Design review of a nanobody against a putative mitomycin resistance protein

The target was a putative mitomycin resistance protein from bacteria. Its binding site combined the N-terminal end of the chain with several helices and loops.

Target sequence: MNPSKVTRSQVRKLTDLPNIGKAVARDLNLIGISMPEQIAGRCPLEMYRDLCEMTDIIQDPCVIDVFMSVTSFMSGNDAQPWWHFTAERKRLLAGASRHRRARTEDA

Starting nanobody (VHH) sequence: QLQLVESGGGLVQAGGSLRLSCTASGSGDYMGWFRQGPGKEREFVASIDVDTGSTYYVDSVKGRFTISRDNAKNTLYLQMNSLKSEDTAVYYCAALDDDDSGYAVHWGKGTRVTVSS

Modelled complex:
Amino acid sequence: MNPSKVTRSQVRKLTDLPNIGKAVARDLNLIGISMPEQIAGRCPLEMYRDLCEMTDIIQDPCVIDVFMSVTSFMSGNDAQPWWHFTAERKRLLAGASRHRRARTEDA
Amino acid sequence: QLQLVESGGGLVQAGGSLRLSCTASGSGDYMGWFRQGPGKEREFVASIDVDTGSTYYVDSVKGRFTISRDNAKNTLYLQMNSLKSEDTAVYYCAALDDDDSGYAVHWGKGTRVTVSS
Repeated sequence: MNPSKVTRSQVRKLTDLPNIGKAVARDLNLIGISMPEQIAGRCPLEMYRDLCEMTDIIQDPCVIDVFMSVTSFMSGNDAQPWWHFTAERKRLLAGASRHRRARTEDA
Repeated sequence: QLQLVESGGGLVQAGGSLRLSCTASGSGDYMGWFRQGPGKEREFVASIDVDTGSTYYVDSVKGRFTISRDNAKNTLYLQMNSLKSEDTAVYYCAALDDDDSGYAVHWGKGTRVTVSS
């Protein structure tokens, strides 16, 4: 649903969530999510990794931004267009890359 | 299906200006510009809320780029000033116009902008 049309009290199904249409709802079903409440407390990066594994496709990184938008909304924040999350996603990925290098050196 | 056609790209020297245009067969609640540099992911540049006229920019273009829309012509513009070499990319017009699109926006074919030093 377009974020400007989302009403928190009317959210009952996945497509009532910000940035979620039928295609994304099917992707969420592939990773075991069928209801909005199942998104609460989930990690957007883990959801992205799970989707890539389930589809055997390296998904577009903007999928992370969409997942960040719905996890943010389910935590109580306002609905926003997914591209508002791109800067934060890039910061998270830069941090994750540094942690992976450190872990590899320890092994 | 929504159709988007970008134009106005070209070769320009650093510090120069270009204006991109996008003609659309319809609109969404948001329209915007994205870009893809060589070897990079497609990234957000600017958006406009069609109903309110509210604009949003990525930090790297604030104060240099201006998004606008001509509602009568259903045409989206991007005025790019003080261009830098890092602005070199294919620029895509985009619309988020229905619930079936999800995180996939409708895209144009793109217009190439090359900024030379």

Numbering is sequential along each chain and follows no antibody scheme. At the start, the binder's Tyr30, Phe44, Ser47, Tyr56 and Leu96 gathered around target Trp83, and its Phe34 lay against target Trp82. The binder's Asp29, Glu41 and Glu43 formed salt bridges with target Lys5, Arg89 and Lys90, respectively.

All structures and changes in binding were predicted by computation, and none was checked by measurement. Each trial made substitutions in the parent sequence, meaning the best binder up to that point, and was compared with it.

1. Y103V and V105W were made together. Tyr103 had packed against target Val24, Val63 and Val66 and hydrogen-bonded to target Asp27, while Val105 had grazed target Trp82. The variant behaved in prediction as a binder about equivalent to the parent sequence, which was kept. Val103 retained only target Val24, and Trp105 lay against target Trp82 and Trp83. The new aromatic packing may have offset what the tyrosine had supplied.

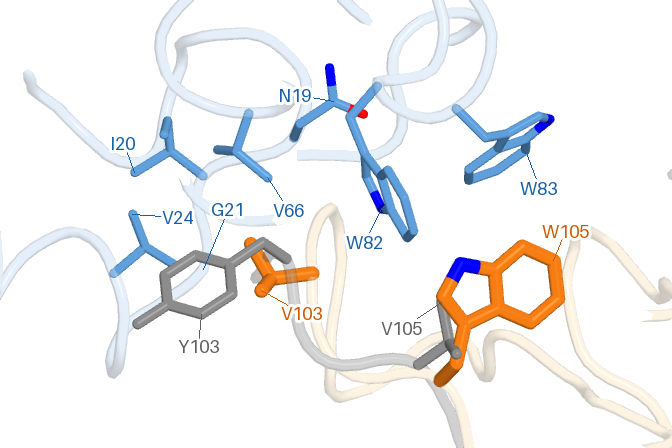
Y103V and V105W, with old side chains in gray, new ones in orange, and target residues including Val24, Val66, Trp82 and Trp83 in blue. In every panel, a dashed line is a polar contact in that particular model; the text counts only contacts that most of the models share.

2. D100L and G102L replaced residues that had only brushed the target between Asn19 and Val24. All told, the variant was predicted to bind about as before, and it was not carried forward. Leu100 reached target Asn2, Pro3, Trp82 and Trp83, and Leu102 met target Cys62, Val63, Val66 and Trp82. The binder's Tyr103 lost those same valines, so the leucines may largely have traded one set of contacts for another.

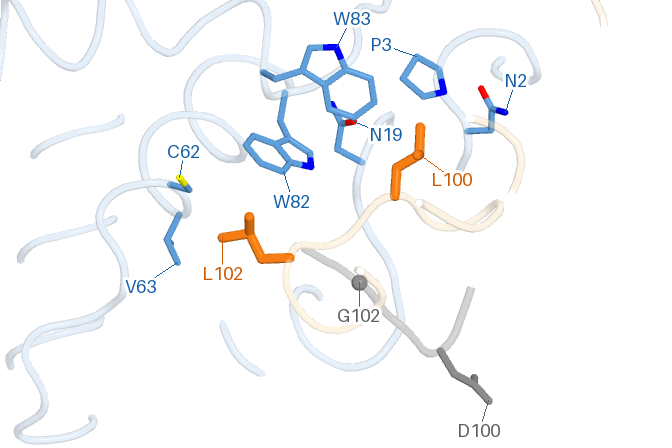
D100L and G102L near target Pro3, Val63, Trp82 and Trp83, with the old binder laid onto the new pose.

3. L96F was paired with D98P. Leu96 had rested on target Trp83, and Asp98 had no lasting contact. With both in the sequence, predicted affinity was higher, and the variant became the parent sequence. Phe96 spread across target Pro3, Asn19, Trp82 and Trp83, while Pro98 met target Met1, Asn2 and Asn19. The broader packing probably outweighed a lost salt bridge to target Lys90, though neither substitution could be credited alone.

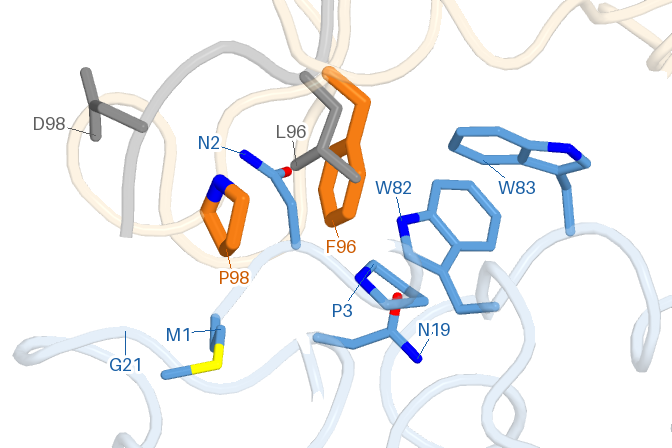
L96F and D98P with target Met1, Asn2, Pro3, Asn19, Trp82 and Trp83.

4. P98Y and A104I changed the proline lying against target Met1, Asn2 and Asn19 and an alanine with no stable contact. The variant behaved as a greatly improved binder in the calculations and became the parent sequence. The pose shifted, and Tyr98 kept the proline's partners, added target Pro3 and Trp83, and hydrogen-bonded to target Asn19. The binder's Ser101 gained a backbone hydrogen bond with target Lys22. Ile104 found no steady partner, so the tyrosine seemed the likelier cause, although this trial did not separate them.

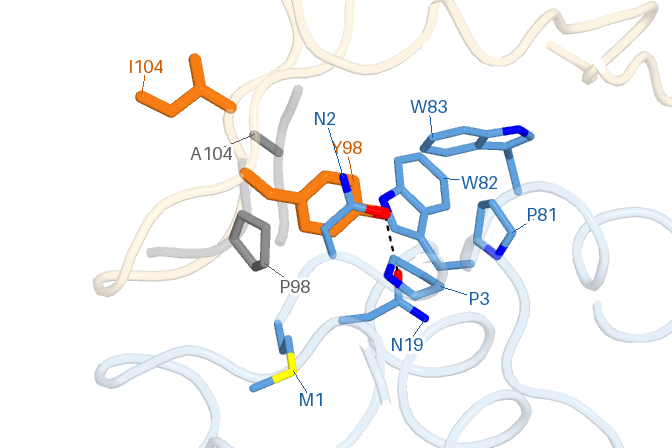
P98Y and A104I with target Met1, Asn2, Pro3, Asn19 and Trp83.

5. Y56L and Y103W replaced tyrosines that had packed, respectively, on target His84 and on target Val66 and Trp82. Overall, the variant was predicted to bind far more weakly and was dropped. Leu56 moved to target Pro81, while Trp103 met target Pro3, Asn19, Trp82 and Trp83. The binder's Tyr30 and Tyr98 both lost some packing, which suggested that the new side chains competed for occupied surface.

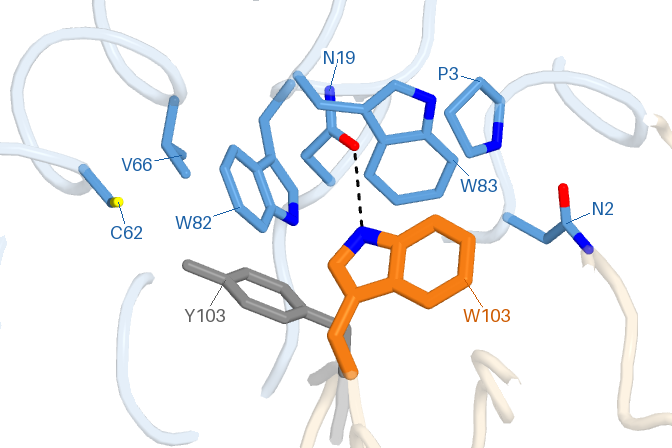
Y103W with target Pro3, Asn19, Val66, Trp82 and Trp83.

6. D49S and Y98M removed a faint contact with target Ser4 and the ring spanning the target's N-terminus and Asn19. With these in place, computed affinity was much lower, and the parent sequence stood. Ser49 made no steady contact, and Met98 held only target Asn2 and Trp83. Methionine could not reproduce the tyrosine's hydrogen bond, a plausible part of the loss.

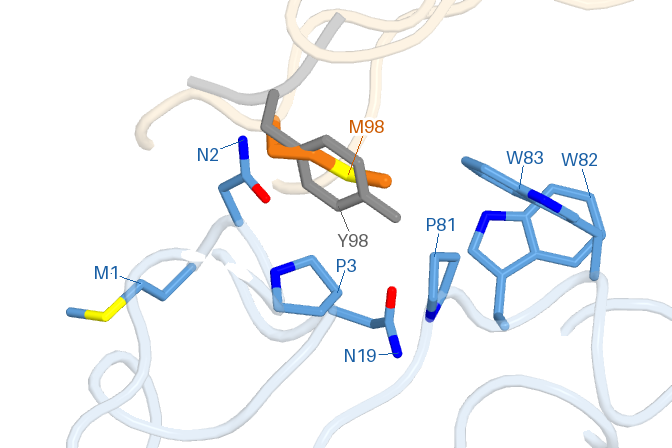
Y98M with target Met1, Asn2, Pro3, Asn19 and Trp83.

7. Y30T came with S47Y. Tyr30 had hydrogen-bonded to target Asn2 and packed against it and target Pro81 and Trp83, while Ser47 had hydrogen-bonded to target Trp83. The variant was modelled as a severely compromised binder and was set aside. In a shifted pose, Thr30 lost hold of the target, and Tyr47 touched target Trp83 without the hydrogen bond. Either change could have disturbed the fit around that tryptophan.

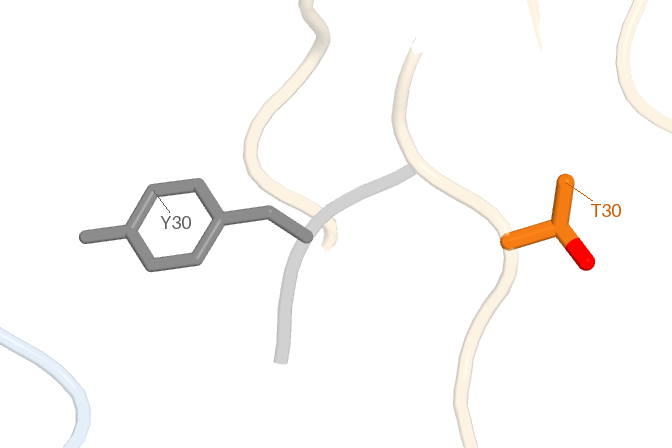
Y30T, with the old binder laid onto the new pose and no target residue near enough to draw.

8. D29Y altered a residue that by then only grazed target Asn2. All told, the variant was expected to bind far more weakly, so Asp29 stayed. Tyr29 had no stable partner, and the backbone bond between binder Ser101 and target Lys22 disappeared as other contacts formed. The local contacts did not explain so large a loss.

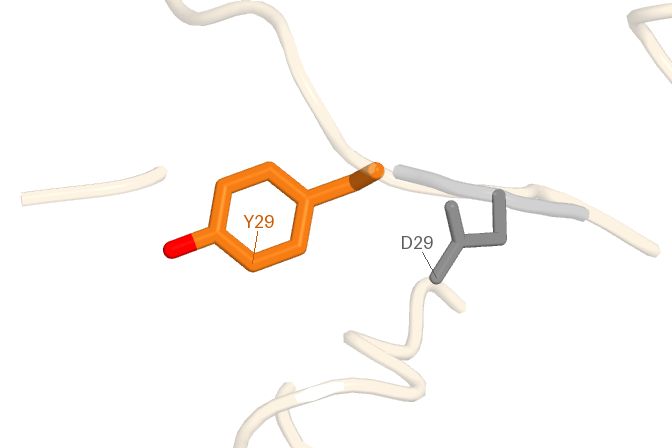
D29Y, with the old binder laid onto the new pose and no target residue within drawing distance.

9. Y98S and D100Q replaced the tyrosine bonded to target Asn19 and an aspartate whose backbone paired with that of target Lys22. Once both were present, predicted affinity was far lower, and neither was kept. Ser98 merely brushed target Asn2, as Gln100 did target Gly21. Serine has a hydroxyl but was probably too short to stand in for tyrosine.

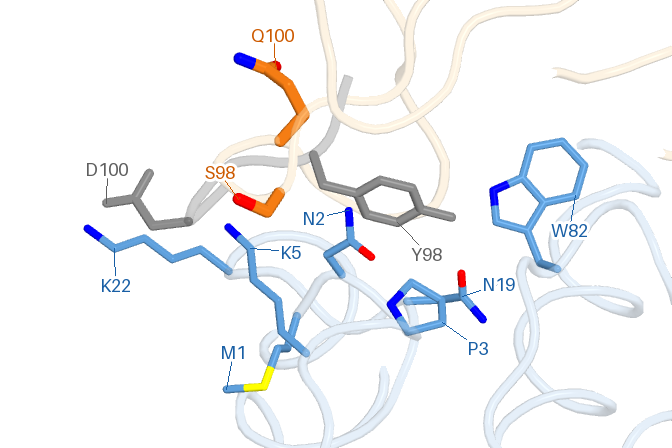
Y98S and D100Q with target Met1, Asn2, Pro3, Asn19 and Lys22.

10. S47Y and Y98M changed the residues hydrogen-bonded to target Trp83 and Asn19, respectively. The variant behaved as a much poorer binder in prediction and was discarded. No reliable pose emerged, so the loss could not be traced to particular contacts.

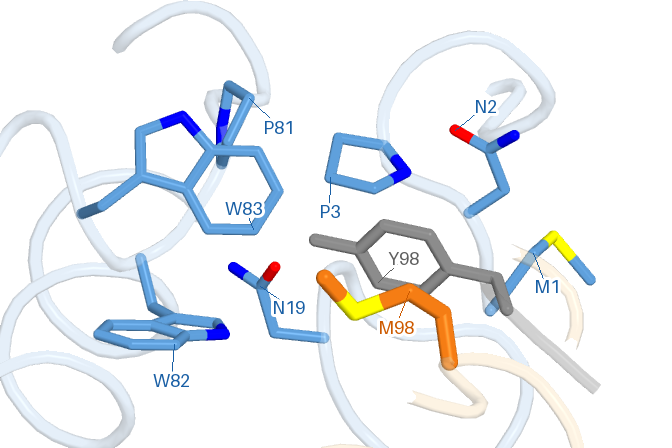
Y98M with target Asn2, Pro3, Asn19, Trp82 and Trp83.

11. Y30F and Y56D altered the tyrosine bonded to target Asn2 and the one resting on target His84. Taken together, they gave far weaker predicted binding and were not retained. Asp56 hydrogen-bonded to target His84, but Phe30 kept only target Trp83, from which the binder's Ser47 detached. The Tyr30 hydroxyl may have helped position its ring, though the change at 56 could also have been responsible.

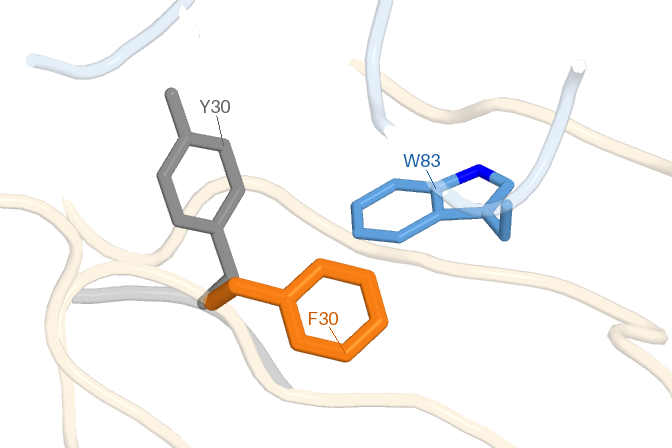
Y30F beside target Trp83, with the old binder laid onto the new pose.

12. F96G and Y98L removed the ring lying on target Trp82 and Trp83 and the ring covering the target's N-terminus. With this pair, expected affinity was much lower, and the parent sequence was unchanged. The binder could not be placed with confidence, so lost packing and a looser loop remained only possible explanations.

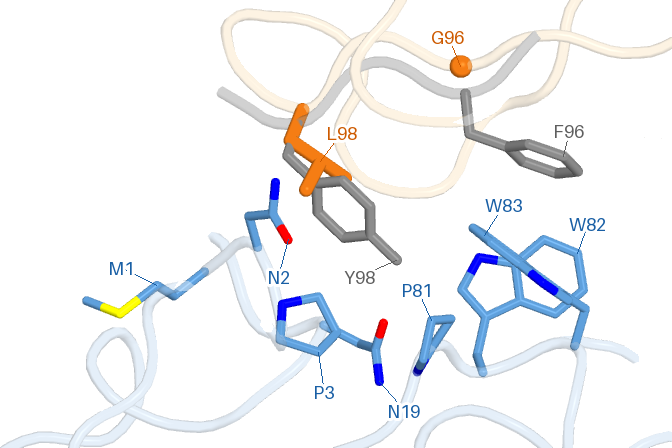
F96G and Y98L laid onto the earlier design's pose, near target Asn2, Asn19, Trp82 and Trp83.

13. F96T was combined with I104Y. Phe96 had contacted target Trp82 and Trp83, whereas Ile104 had no steady partner. The variant was computed to be a heavily compromised binder and was rejected. Thr96 kept target Trp83 and Tyr104 reached both tryptophans, but the binder's Tyr30 let go of target Asn2. Polarity at 96 or crowding from 104 may have unsettled the interface.

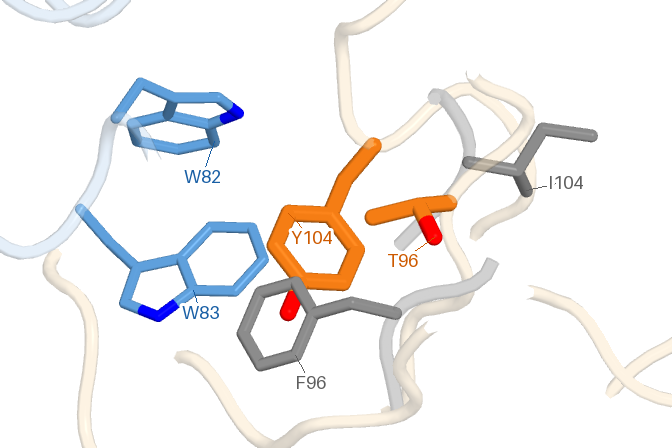
F96T and I104Y with target Trp82 and Trp83.

14. Y56R and Y103F replaced the tyrosine on target His84 and the one on target Val66 and Trp82. In sum, the variant was predicted to bind much more weakly and went no further. Phe103 preserved the old packing, while Arg56 only skimmed target Gln80 and His84. This pointed toward position 56, without excluding a role for the hydroxyl at 103.

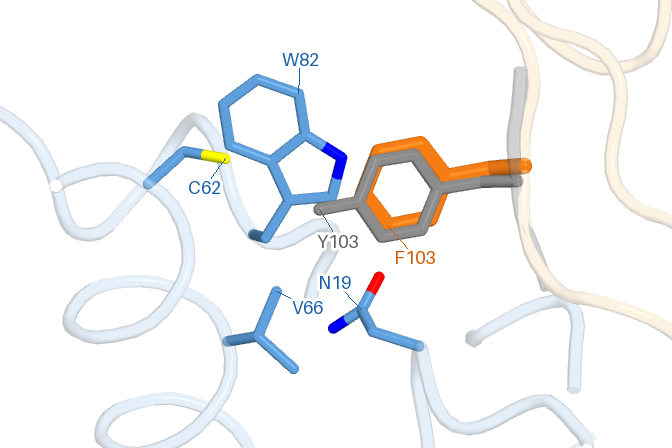
Y103F with target Asn19, Cys62, Val66 and Trp82.

15. Y30T and G102N changed the tyrosine spanning target Asn2, Pro81 and Trp83 and a glycine lightly touching target Gly21 and Lys22. Once they were introduced, modelled affinity was far lower, and the parent sequence remained. The pose moved, Thr30 held only target Trp83, and Asn102 bonded to the backbone of target Asn19 and Gly21. These new bonds apparently did not repay those lost from the binder's Tyr30, Ser47, Tyr98 and Ser101.

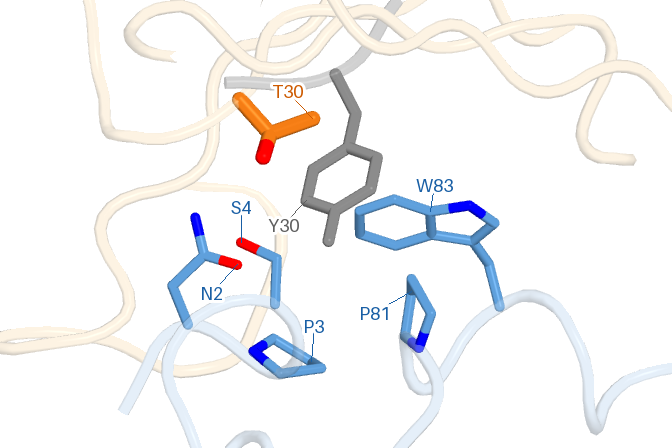
Y30T with target Asn2, Pro3, Ser4, Pro81 and Trp83.

16. S47F alone replaced the serine that packed against and hydrogen-bonded to target Trp83. The variant behaved as a far weaker binder in the calculations, so Ser47 stayed. There was no dependable pose to inspect. Together with the S47Y variants, the result suggested that this position had little room for a ring, needed its hydrogen bond, or both.

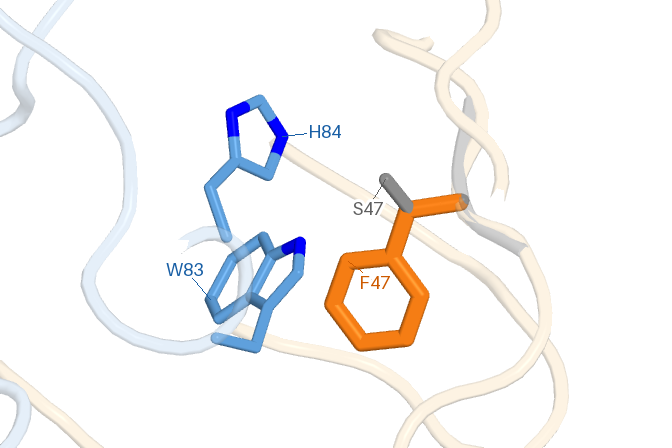
S47F laid onto the earlier design's pose, beside target Trp83 and His84.

17. Y98M was made on its own, removing the tyrosine that touched target Met1, Asn2, Pro3, Asn19 and Trp83. All told, the variant was predicted to bind far more weakly, and Tyr98 was retained. In a shifted pose, Met98 gained a backbone bond with target Gly21 but lost target Pro3 and Asn19. This isolated the value of the tyrosine, which probably came from combining a broad, rigid ring with a hydrogen bond.

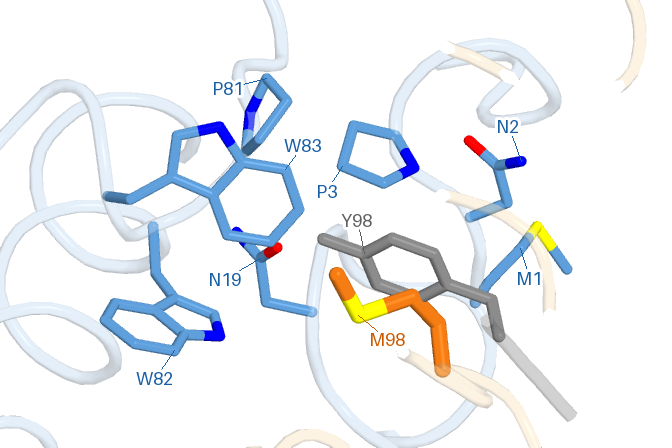
Y98M with target Met1, Asn2, Pro3, Asn19 and Trp83.

18. Y56Q and F96Y changed the ring on target His84 and the ring on target Trp82 and Trp83. With both in the sequence, predicted affinity was much lower, and neither was adopted. The pose was too uncertain to show whether lost packing at 56 or an added hydroxyl at 96 was to blame.

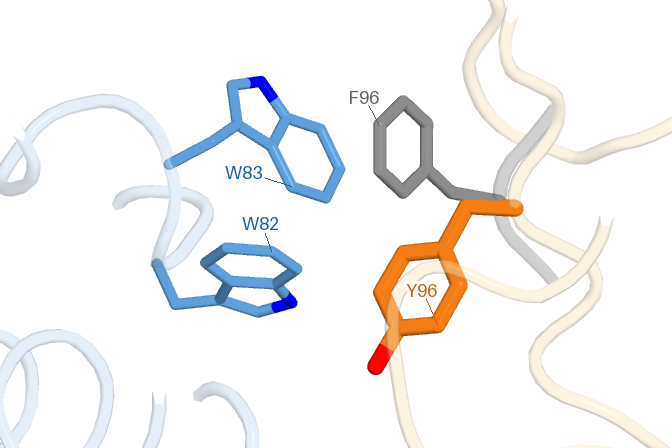
F96Y laid onto the earlier design's pose, beside target Trp82 and Trp83.

19. F96V alone replaced the phenylalanine lying against target Trp82 and Trp83. The variant behaved as an improved binder in prediction and became the parent sequence. Val96 touched only target Trp83, and the binder's Tyr98 lost its own contact with that residue. The contacts did not explain the gain, although a compact nonpolar side chain may have fitted more easily with Tyr98 present.

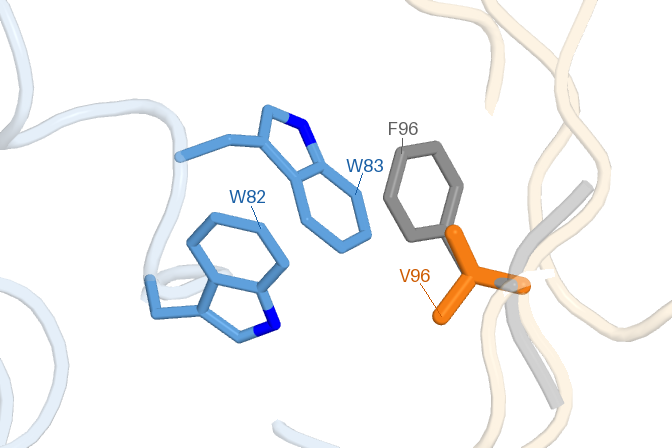
F96V with target Trp82 and Trp83.

The best design came from trial 19 and carried L96V, D98Y and A104I relative to the start. It was predicted to bind far better than the starting nanobody, and its interface was modelled with confidence.

Final sequence: QLQLVESGGGLVQAGGSLRLSCTASGSGDYMGWFRQGPGKEREFVASIDVDTGSTYYVDSVKGRFTISRDNAKNTLYLQMNSLKSEDTAVYYCAAVDYDDSGYIVHWGKGTRVTVSS

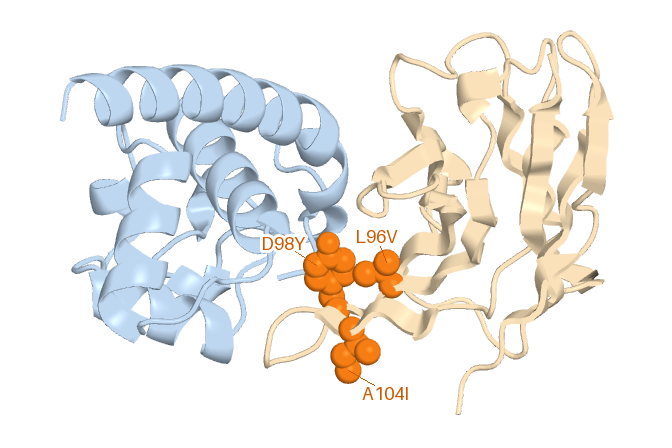
The whole final complex, with the target in pale blue, the binder in pale orange and the side chains that differ from the start as orange spheres.

The predictions favored a binder that surrounded target Trp83 while holding the target's N-terminus and Asn19. The clearest preference was for tyrosine at binder position 98, packed on target Met1, Asn2 and Pro3 and hydrogen-bonded to target Asn19. Around target Trp83, they favored a small hydrogen-bonding serine at binder position 47 and a nonpolar residue at 96, where valine outdid phenylalanine. The binder's Phe34 and Phe44 also lined this tryptophan but were never varied.

The predictions also favored keeping the binder's Tyr30 on target Asn2, Pro81 and Trp83, its Tyr56 on target His84, and its Tyr103 on target Val66 and Trp82, although these were only changed alongside other residues. Backbone bonds from binder Asp100 and Ser101 to target Lys22 and Ala23, and a salt bridge from binder Glu41 to target Arg89, completed the interface. The contribution of the binder's Ile104 was never isolated.

The substitutions most clearly disfavored were an aromatic ring at 47, methionine at 98 and tyrosine at 29. Serine or leucine at 98 and glycine, threonine or tyrosine at 96 also fared poorly, but only in paired trials. Added contacts did not reliably improve predicted binding, particularly when they came at the cost of established hydrogen bonds.